# Design review: a minibinder for a PNKP phosphatase domain

The target, a polynucleotide kinase PNKP phosphatase domain-containing protein (possibly just one domain of it): MDQATQAYIFCDLDGCLALNDHRGHLVPTGEARNDSEAWREYVMACRFDVLNYTIDSLIRGLAGAGYFIQIGTGRMEYARGVTAEWLLRHSVPFGNVMHRADDDYRPNALVKEAMLDTCIAQFGALPSMAIEDDPDTIAMYHRRGVNVLSVATRSSCLTI

The starting minibinder, 76 residues long: MKLSKEMRIAQEKLIAQNLFQFVKASKEELAKSSSDDDAYEEVLRLAELAKKKLKRHGFNPSIIEDFEEKIKKLLQ

Here is the predicted structure of the unmutated complex.
């Protein structure tokens, strides 16, 4: 089938669509930082993340214009249920969600690049834009020729 | 960007298929970390939210019907 390529947006959750400042105190310390079970409480508290209304409004407008909204998150697969509930409860206009595998401990930028490669294989094109807050991931997008909307880590949504 | 009717239906099928897989994978993950009763209740709630998403966005009725049947089988 030689139809027009489906344009899509590659949107991050943590630090972009989902604001997670409230759970910073749950980050493991010392040797526990190397224990995946120690991170579970921190990750699962994402149920209570605050929706970034500006980013939600942006992707809602893009979805209304016909863009497929591809969410890619560094959250482990075990958070799939609480993430699904959160996205659905907030009526986020996502078309799909990709999670980091439970046993994938690579830095975020590498995980996101693998997800990008999967999306390129699926859609036959680069995303029209990525939405991201992590500097290393943003640098990866620039190397790959992907337009990036950079989200400030905390103040841009609150200082308008 | 405007989608043809055929492209819109194809997009809706893809989204509904992805949403079903998302619920299915979520069910499998919840079963590992919760009591059977708590996991089942949460999956039911998730499935209802998923059905609501498709209806709210005005998906083609046949696509919604297919999704609902798949969810029914998943929960049995």
């Amino acid at each position: 089938m030689d139809q027009a390529t489906q344009a899509y947006i590659f949107c991050d959750l943590d630090g972009c669509l989902a604001l997670n400042d409230h759970r910073g105190h749950l980050v493991p310390t010392g040797e526990a930082r190397n224990d995946s079970e120690a991170w579970r409480e921190y990750v699962m508290a994402c149920r209570f993340d605050v929706l970034n209304y500006t980013i939600d409004s942006l992707i809602r407008g893009l979805a209304g214009a016909g863009y497929f909204i591809q969410i890619g998150t560094g959250r482990m697969e075990y958070a799939r249920g609480v993430t699904a509930e959160w996205l659905l409860r907030h009526s986020v206009p996502f078309g799909n969600v990709m999670h980091r595998a439970d046993d994938d401990y690579r830095p975020n930028a590498l995980v996101k690049e693998a997800m990008l490669d999967t999306c390129i294989a699926q859609f036959g094109a680069l995303p029209s834009m990525a939405i991201e807050d992590d500097p290393d991931t943003i640098a990866m997008y620039h190397r790959r020729g992907v337009n990036v909307l950079s989200v400030a880590t905390r103040s841009s949504c609150l200082t308008i | 960007m405007k989608l043809s009717k055929e492209m819109r239906i194809a997009q809706e099928k893809l989204i509904a298929q992805n949403l079903f897989q998302f619920v299915k994978a979520s069910k499998e993950e919840l079963a590992k970390s919760s009591s059977d009763d708590d996991a089942y209740e949460e999956v039911l709630r998730l499935a209802e939210l998923a059905k609501k998403k498709l209806k709210r966005h005005g998906f083609n009725p046949s696509i919604i019907e297919d999704f609902e049947e798949k969810i029914k089988k998943l929960l049995q």

The binder initially laid two helices against the target. Helix 1 ran from the target's Q6 and G66, across the F68 strand and F94–V97, to R80 and Y78. Helix 2 covered the target helix bearing A84, E85 and L88 and reached the loop at S91–F94.

All structures and outcomes here were computed, and none was measured. Mutations always refer to the binder, and each design was built on and compared with the incumbent, the best design up to that point.

## 1. I15H/R45W

I15H/R45W ranked far worse than the starting design, with no reliable pose. Binder I15 had packed against target F68 and G95, a contact that polar histidine may suit poorly. Binder R45 had formed a salt bridge with target E85, which tryptophan cannot do, although it also lay near the like charges of target R47 and R89. Either change could have been responsible.

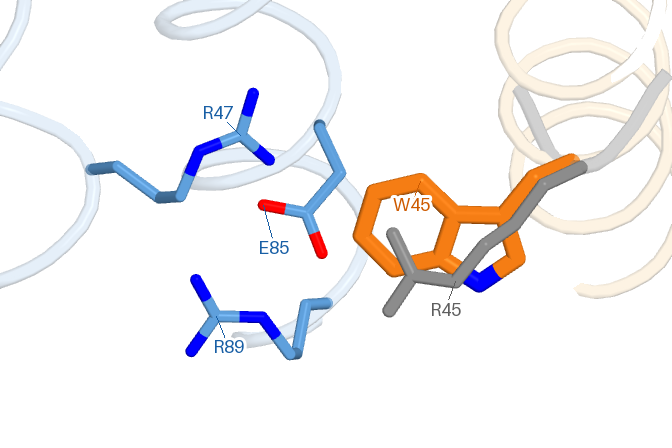
R45W laid onto the earlier pose near target R47, E85 and R89, with the old side chain gray, the new one orange and target residues blue. Dashes in these pictures mark polar contacts in a single prediction; the text counts only contacts that most of the models share.

## 2. M1L/Q11A/L46Y/K53E

With M1L/Q11A/L46Y/K53E, the design ranked much lower and could not be placed with confidence. Alanine removed the amide that had bonded to target Q6 and the G66 backbone, while tyrosine added bulk where leucine had fitted against target A84, E85 and L88. Binder K53, a donor to the target's V92 and F94 backbone, had its charge reversed, and binder M1 had packed on target A7. The effects could not be separated.

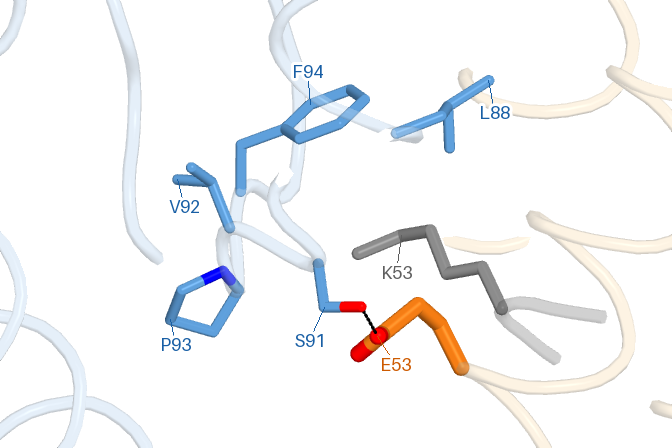
K53E beside target L88, S91, V92, P93 and F94.

## 3. L3Q/Q11E/N18T/L46Y

L3Q/Q11E/N18T/L46Y also ranked far below the incumbent, leaving the pose uncertain. Binder L3 had only grazed target G66, but binder Q11 and N18 had hydrogen-bonded to the backbone of target G66 and G95. Glutamate lacks glutamine's donor group and threonine has a shorter reach than asparagine, so both bonds may have suffered. The bulky tyrosine at position 46 was another possible cause.

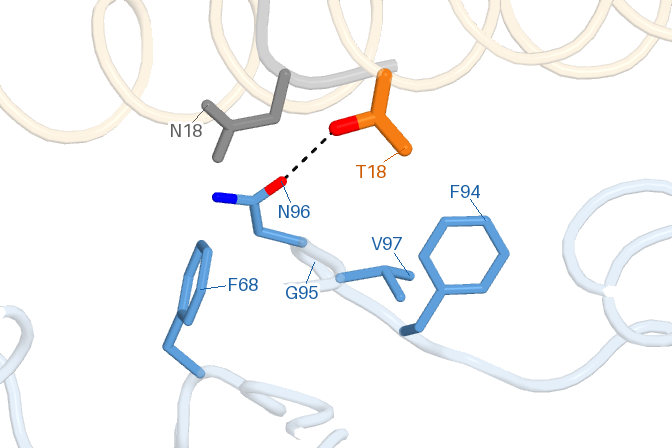
N18T beside target F68 and F94–V97.

## 4. Q11R

Q11R ranked lower. Arginine kept the hydrogen bond to the target's G66 backbone but lost the one to target Q6. Since this was the only mutation, the comparison suggested that a compact, neutral amide suited the spot better than a long, charged side chain.

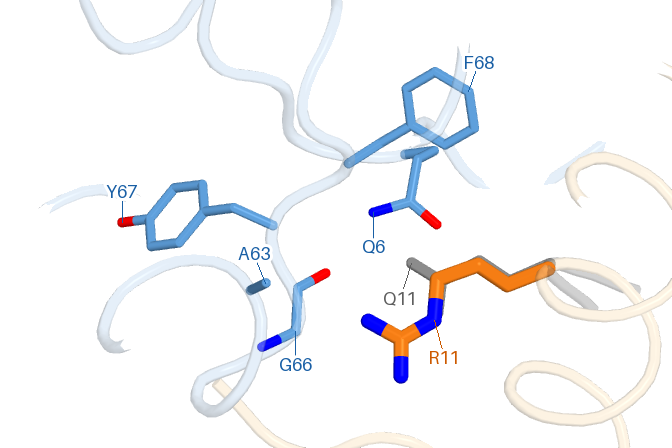
Q11R beside target Q6, A63, G66, Y67 and F68.

## 5. Q11V/R45K

The Q11V/R45K design ranked far worse and yielded no dependable complex. Valine's side chain could make neither of glutamine's hydrogen bonds, to target Q6 or G66. Lysine kept a positive charge that could pair with target E85, making position 11 the likelier culprit, though this was not tested separately.

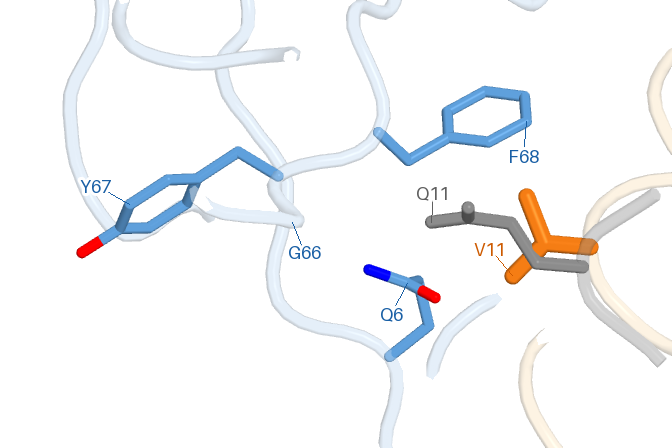
Q11V beside target Q6, G66, Y67 and F68.

## 6. L49M/A50L

L49M/A50L ranked much lower. Binder L49 had packed against target L88, with A50 just reaching the same residue. The binder now adopted a different pose in which both new side chains merely brushed target E85. Leucine may have been too large for the space that alanine occupied, although the methionine could also have disturbed the fit.

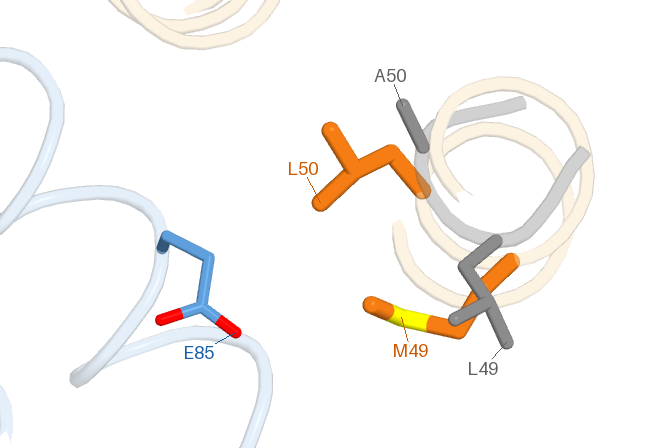
L49M and A50L near target E85, with the old binder laid onto the new pose.

## 7. M1L/L14A/N18M/A50L

Combining M1L/L14A/N18M/A50L gave a design that ranked far lower, without a trustworthy pose. Alanine shortened a side chain that had covered target F68, and methionine could not replace asparagine's bond to the target's G95 backbone. The changes near target A7 and L88 had each appeared in an earlier losing combination, so no single cause stood out.

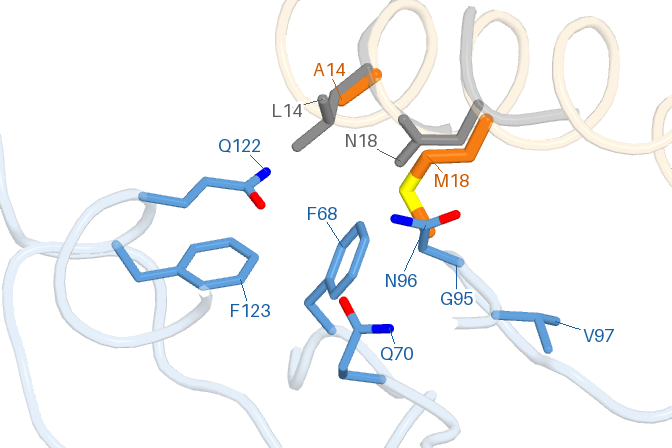
N18M and L14A laid onto the earlier pose near target F68, G95, N96, Q122 and F123.

## 8. L3H/E29W

L3H/E29W ranked far worse. Binder E29 had packed on target E77 and Y78, close to the like charge of D102. Tryptophan removed that charge and packed on target M44 and Y78, while histidine lost the faint contact with target G66. Elsewhere, binder R45 lost its packing and salt bridge with target E85, so the new ring may have gained its contacts at the expense of the wider fit.

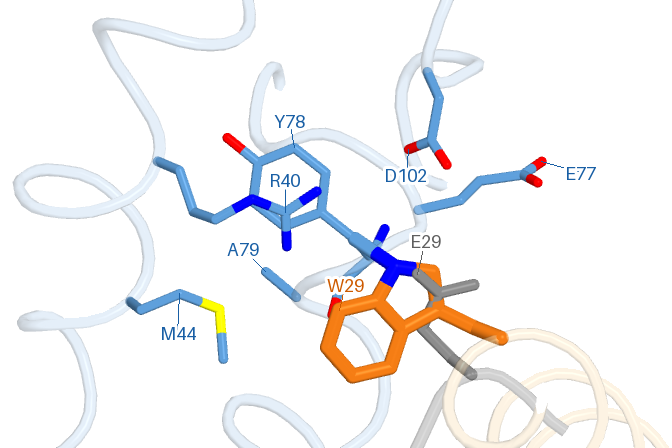
E29W among target R40, M44, E77, Y78, A79 and D102.

## 9. Q11L/L49R

For Q11L/L49R the ranking was again much worse, and no convincing pose emerged. Leucine was close to glutamine in size but could not hydrogen-bond to target Q6 or G66 through its side chain. Arginine put a charge where leucine had lain against hydrophobic target L88. Both were plausible liabilities.

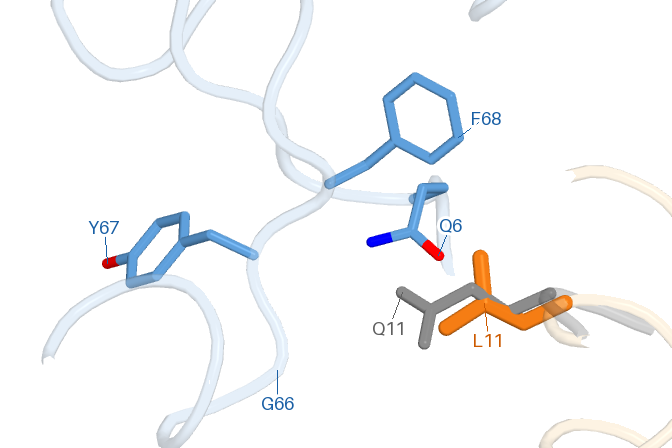
Q11L laid onto the earlier pose near target Q6, G66, Y67 and F68.

## 10. L14F/L19M

L14F/L19M ranked far lower. Phenylalanine kept the contact with target F68 and reached F123, while methionine kept target F94 and added G95. Binder R45 also moved away from the like charge of target R89. These apparently favorable changes did not explain the result, and the starting design remained the incumbent.

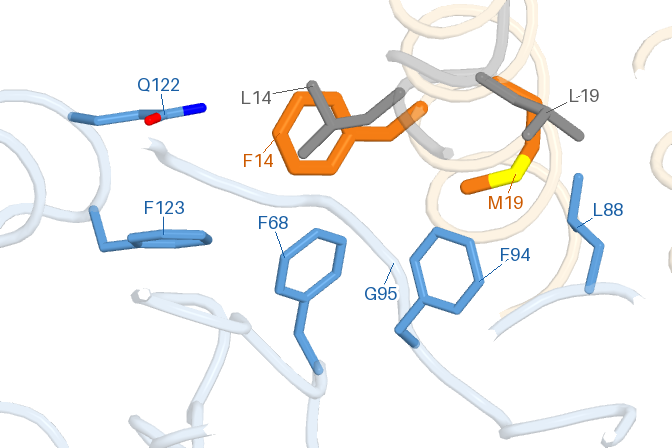
L14F and L19M near target F68, L88, F94, G95, Q122 and F123.

## 11. K5P/K53A

K5P/K53A ranked higher and became the incumbent. Position 5 had no lasting target contact before or after. Alanine gave up lysine's packing on target F94 and its bonds to the V92 and F94 backbone, retaining only slight contact with target L88. Binder H57 now packed on target P93. A smaller residue may have let helix 2 settle against this loop, or proline may have favored the start of helix 1.

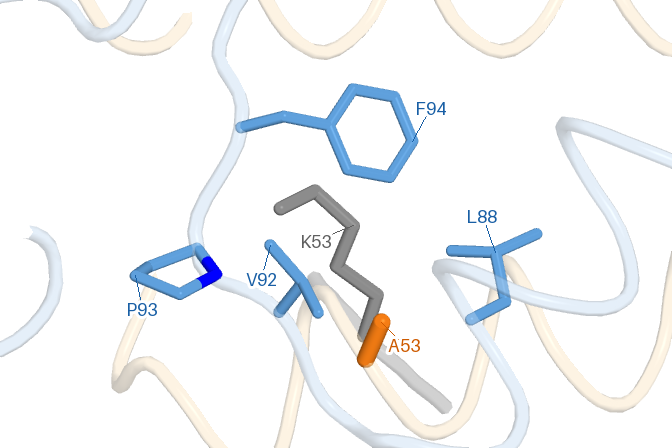
K53A beside target L88, V92, P93 and F94.

## 12. F22I

F22I ranked far higher and was carried forward. Phenylalanine had packed against target R80, A84, F94, N96 and V97, whereas isoleucine touched the same residues only lightly. The gain belonged to this mutation alone, despite its looser contacts. One reading was that the ring had been too bulky, and that a smaller hydrophobic side chain let the surrounding interface sit more comfortably.

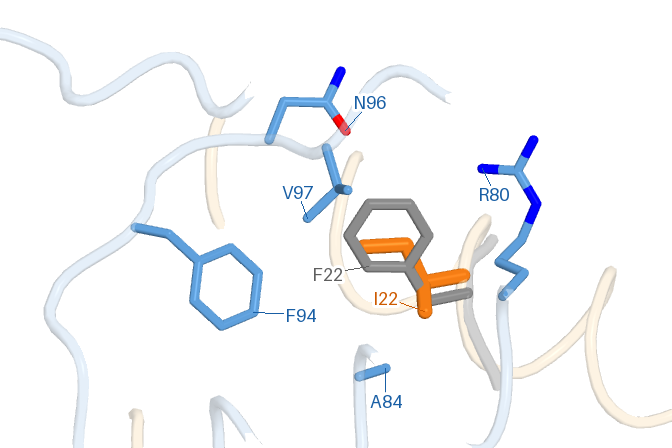
F22I facing target R80, A84, F94, N96 and V97.

## 13. L14Q/K52E

L14Q/K52E ranked about level with the incumbent and was not kept. Glutamine lost leucine's packing on target F68, while position 52 had no persistent target contact with either charge. Unless the two effects cancelled, that leucine contact contributed little in this background.

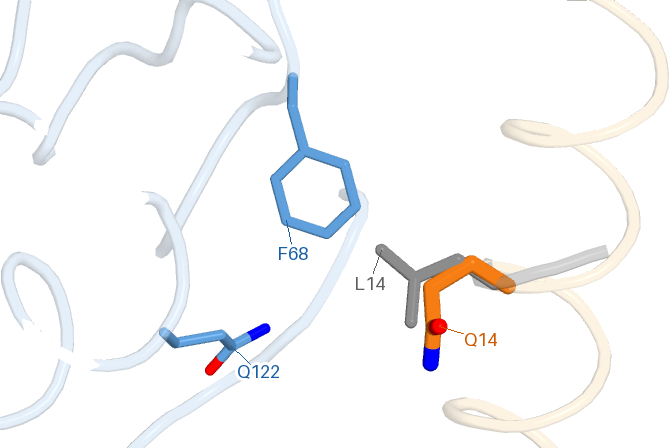
L14Q near target F68 and Q122.

## 14. M7L/L14F/L46F/L49S

M7L/L14F/L46F/L49S ranked far worse, with no well-defined pose. Binder M7 had made no stable target contact in the incumbent. The rings added bulk where leucines had met target F68 and A84–E85, and serine removed much of the side chain that had covered target E85 and L88. Crowding and lost hydrophobic packing were both possible explanations.

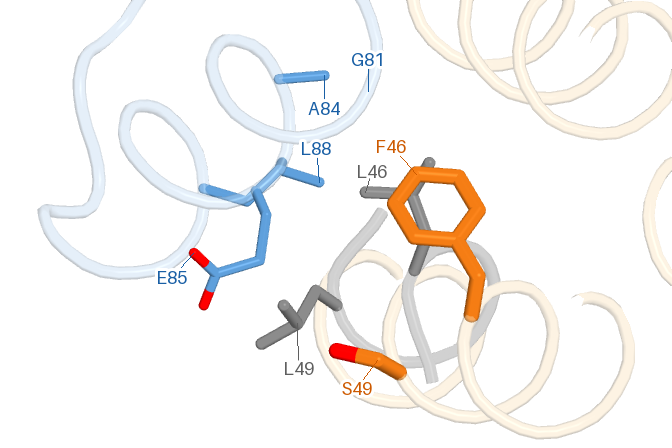
L46F and L49S near target G81, A84, E85 and L88.

## 15. M1V

M1V left the ranking essentially unchanged, so the incumbent stood. Methionine had made no consistent contact in the incumbent, whereas valine packed on target A7 and Y67 and formed a backbone-to-backbone hydrogen bond with target A65. Binder Q11 gained packing on target Q6, but binder R45 approached the like charge of target R89. The extra terminal contacts brought no net benefit.

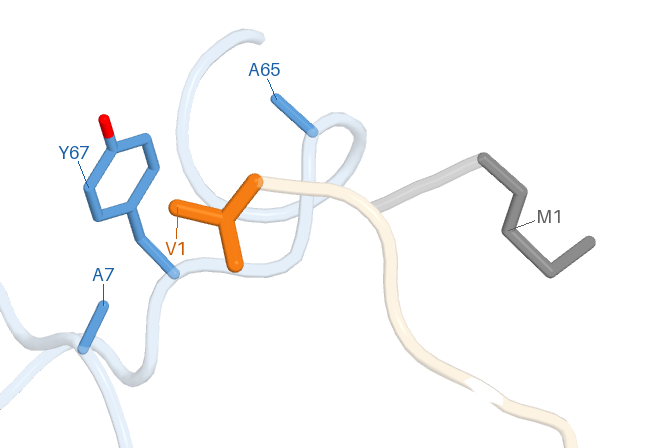
M1V near target A7, A65 and Y67, with the old binder laid onto the new pose.

## 16. K2Y/L3V/R45Q/A53E

K2Y/L3V/R45Q/A53E ranked much the same as the incumbent and was set aside. Tyrosine lost a faint contact with target A65, valine loosened the contact with target G66, and glutamine gave up the salt bridge to target E85. Glutamate packed on target L88 and S91 and hydrogen-bonded to S91, while binder L19 and L49 gained packing on target L88 and R89, respectively. Gains may have offset losses, but the salt bridge was evidently not indispensable.

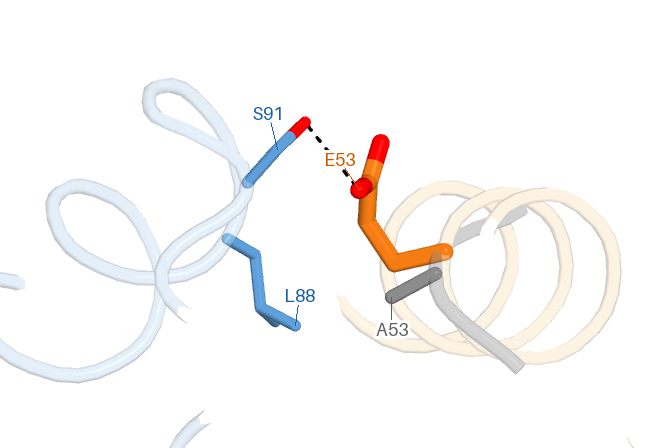
A53E beside target L88 and S91.

## 17. M1V/S26H/R45M/A53Q

M1V/S26H/R45M/A53Q ranked better and replaced the incumbent. Valine repeated its contacts with target A7, Y67 and A65. Histidine packed on target G81, which serine had only skimmed, and methionine traded the target E85 salt bridge for packing. Glutamine reached beyond alanine to pack on target L88 and S91 and bond to the V92 backbone.

Binder L49 also gained contact with target R89, while binder Q11 lost its bond to target Q6. M1V had been neutral alone, which pointed toward the other mutations without singling one out.

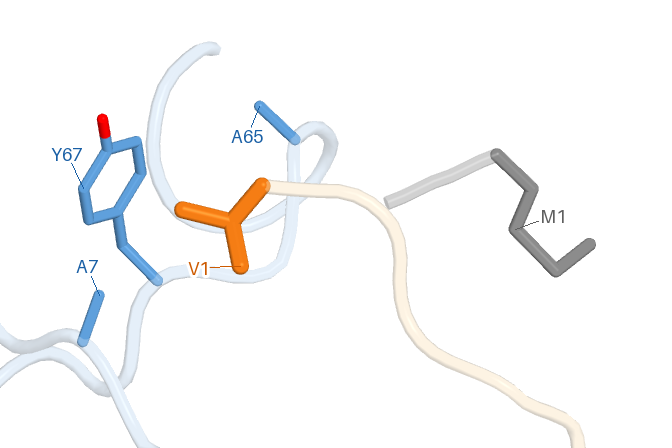
M1V beside target A7, A65 and Y67, with the old binder laid onto the new pose.

## 18. L19F

L19F ranked neither better nor worse and was not adopted. The ring kept leucine's packing on target F94 and extended to target L88, but binder H57 lost its hydrogen bond to the target's S91 backbone. The position appeared to accommodate an aromatic residue without profiting from it.

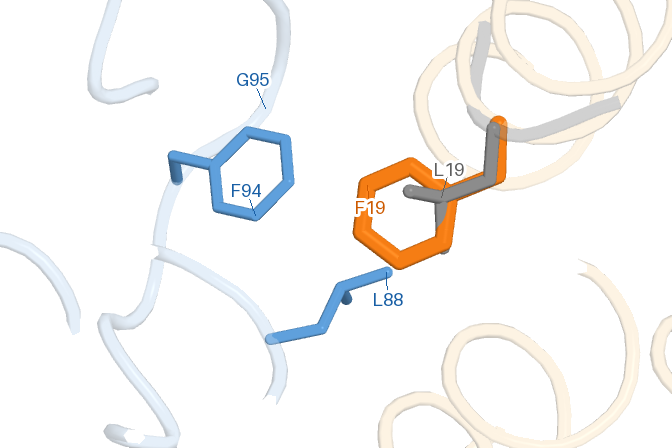
L19F beside target L88, F94 and G95.

## The best design and what the target favors

Design 17 was the best overall, carrying M1V/K5P/F22I/S26H/R45M/K53Q relative to the start. It ranked far higher than the starting design, and its interface was predicted with confidence.

Its sequence: VKLSPEMRIAQEKLIAQNLFQIVKAHKEELAKSSSDDDAYEEVLMLAELAKKQLKRHGFNPSIIEDFEEKIKKLLQ

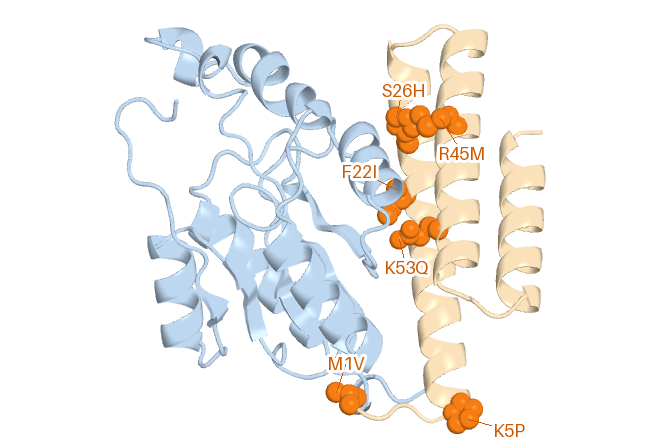
The whole final complex, with the target pale blue, the binder pale orange and side chains that differ from the start as orange spheres.

The predictions favored moderately sized hydrophobic residues flanked by hydrogen bonds to the target backbone. On binder helix 1, I15 covered target F68 and G95, L19 met target F94, and the amides of Q11 and N18 bonded to target G66 and G95. Every design that replaced Q11 ranked lower, though only Q11R was tested alone. The clearest preference was for isoleucine over phenylalanine at binder position 22, facing target R80, A84 and F94.

On binder helix 2, L46 and L49 covered the target's A84–R89 stretch, while Q53, R56 and H57 engaged the target's S91–P93 loop. Neutral M45 served against target E85, so no salt bridge appeared necessary. Binder position 53 accepted small or polar residues, and positions 1, 14 and 19 allowed some variation.

The predictions argued against replacing the binder's amides at 11 and 18, placing aromatics at 14, 29 or 46, enlarging A50, or making position 49 polar. Most of those warnings came from combined mutations and remained tentative. Overall, they favored side chains sized to fit the surface over those that simply touched more of it.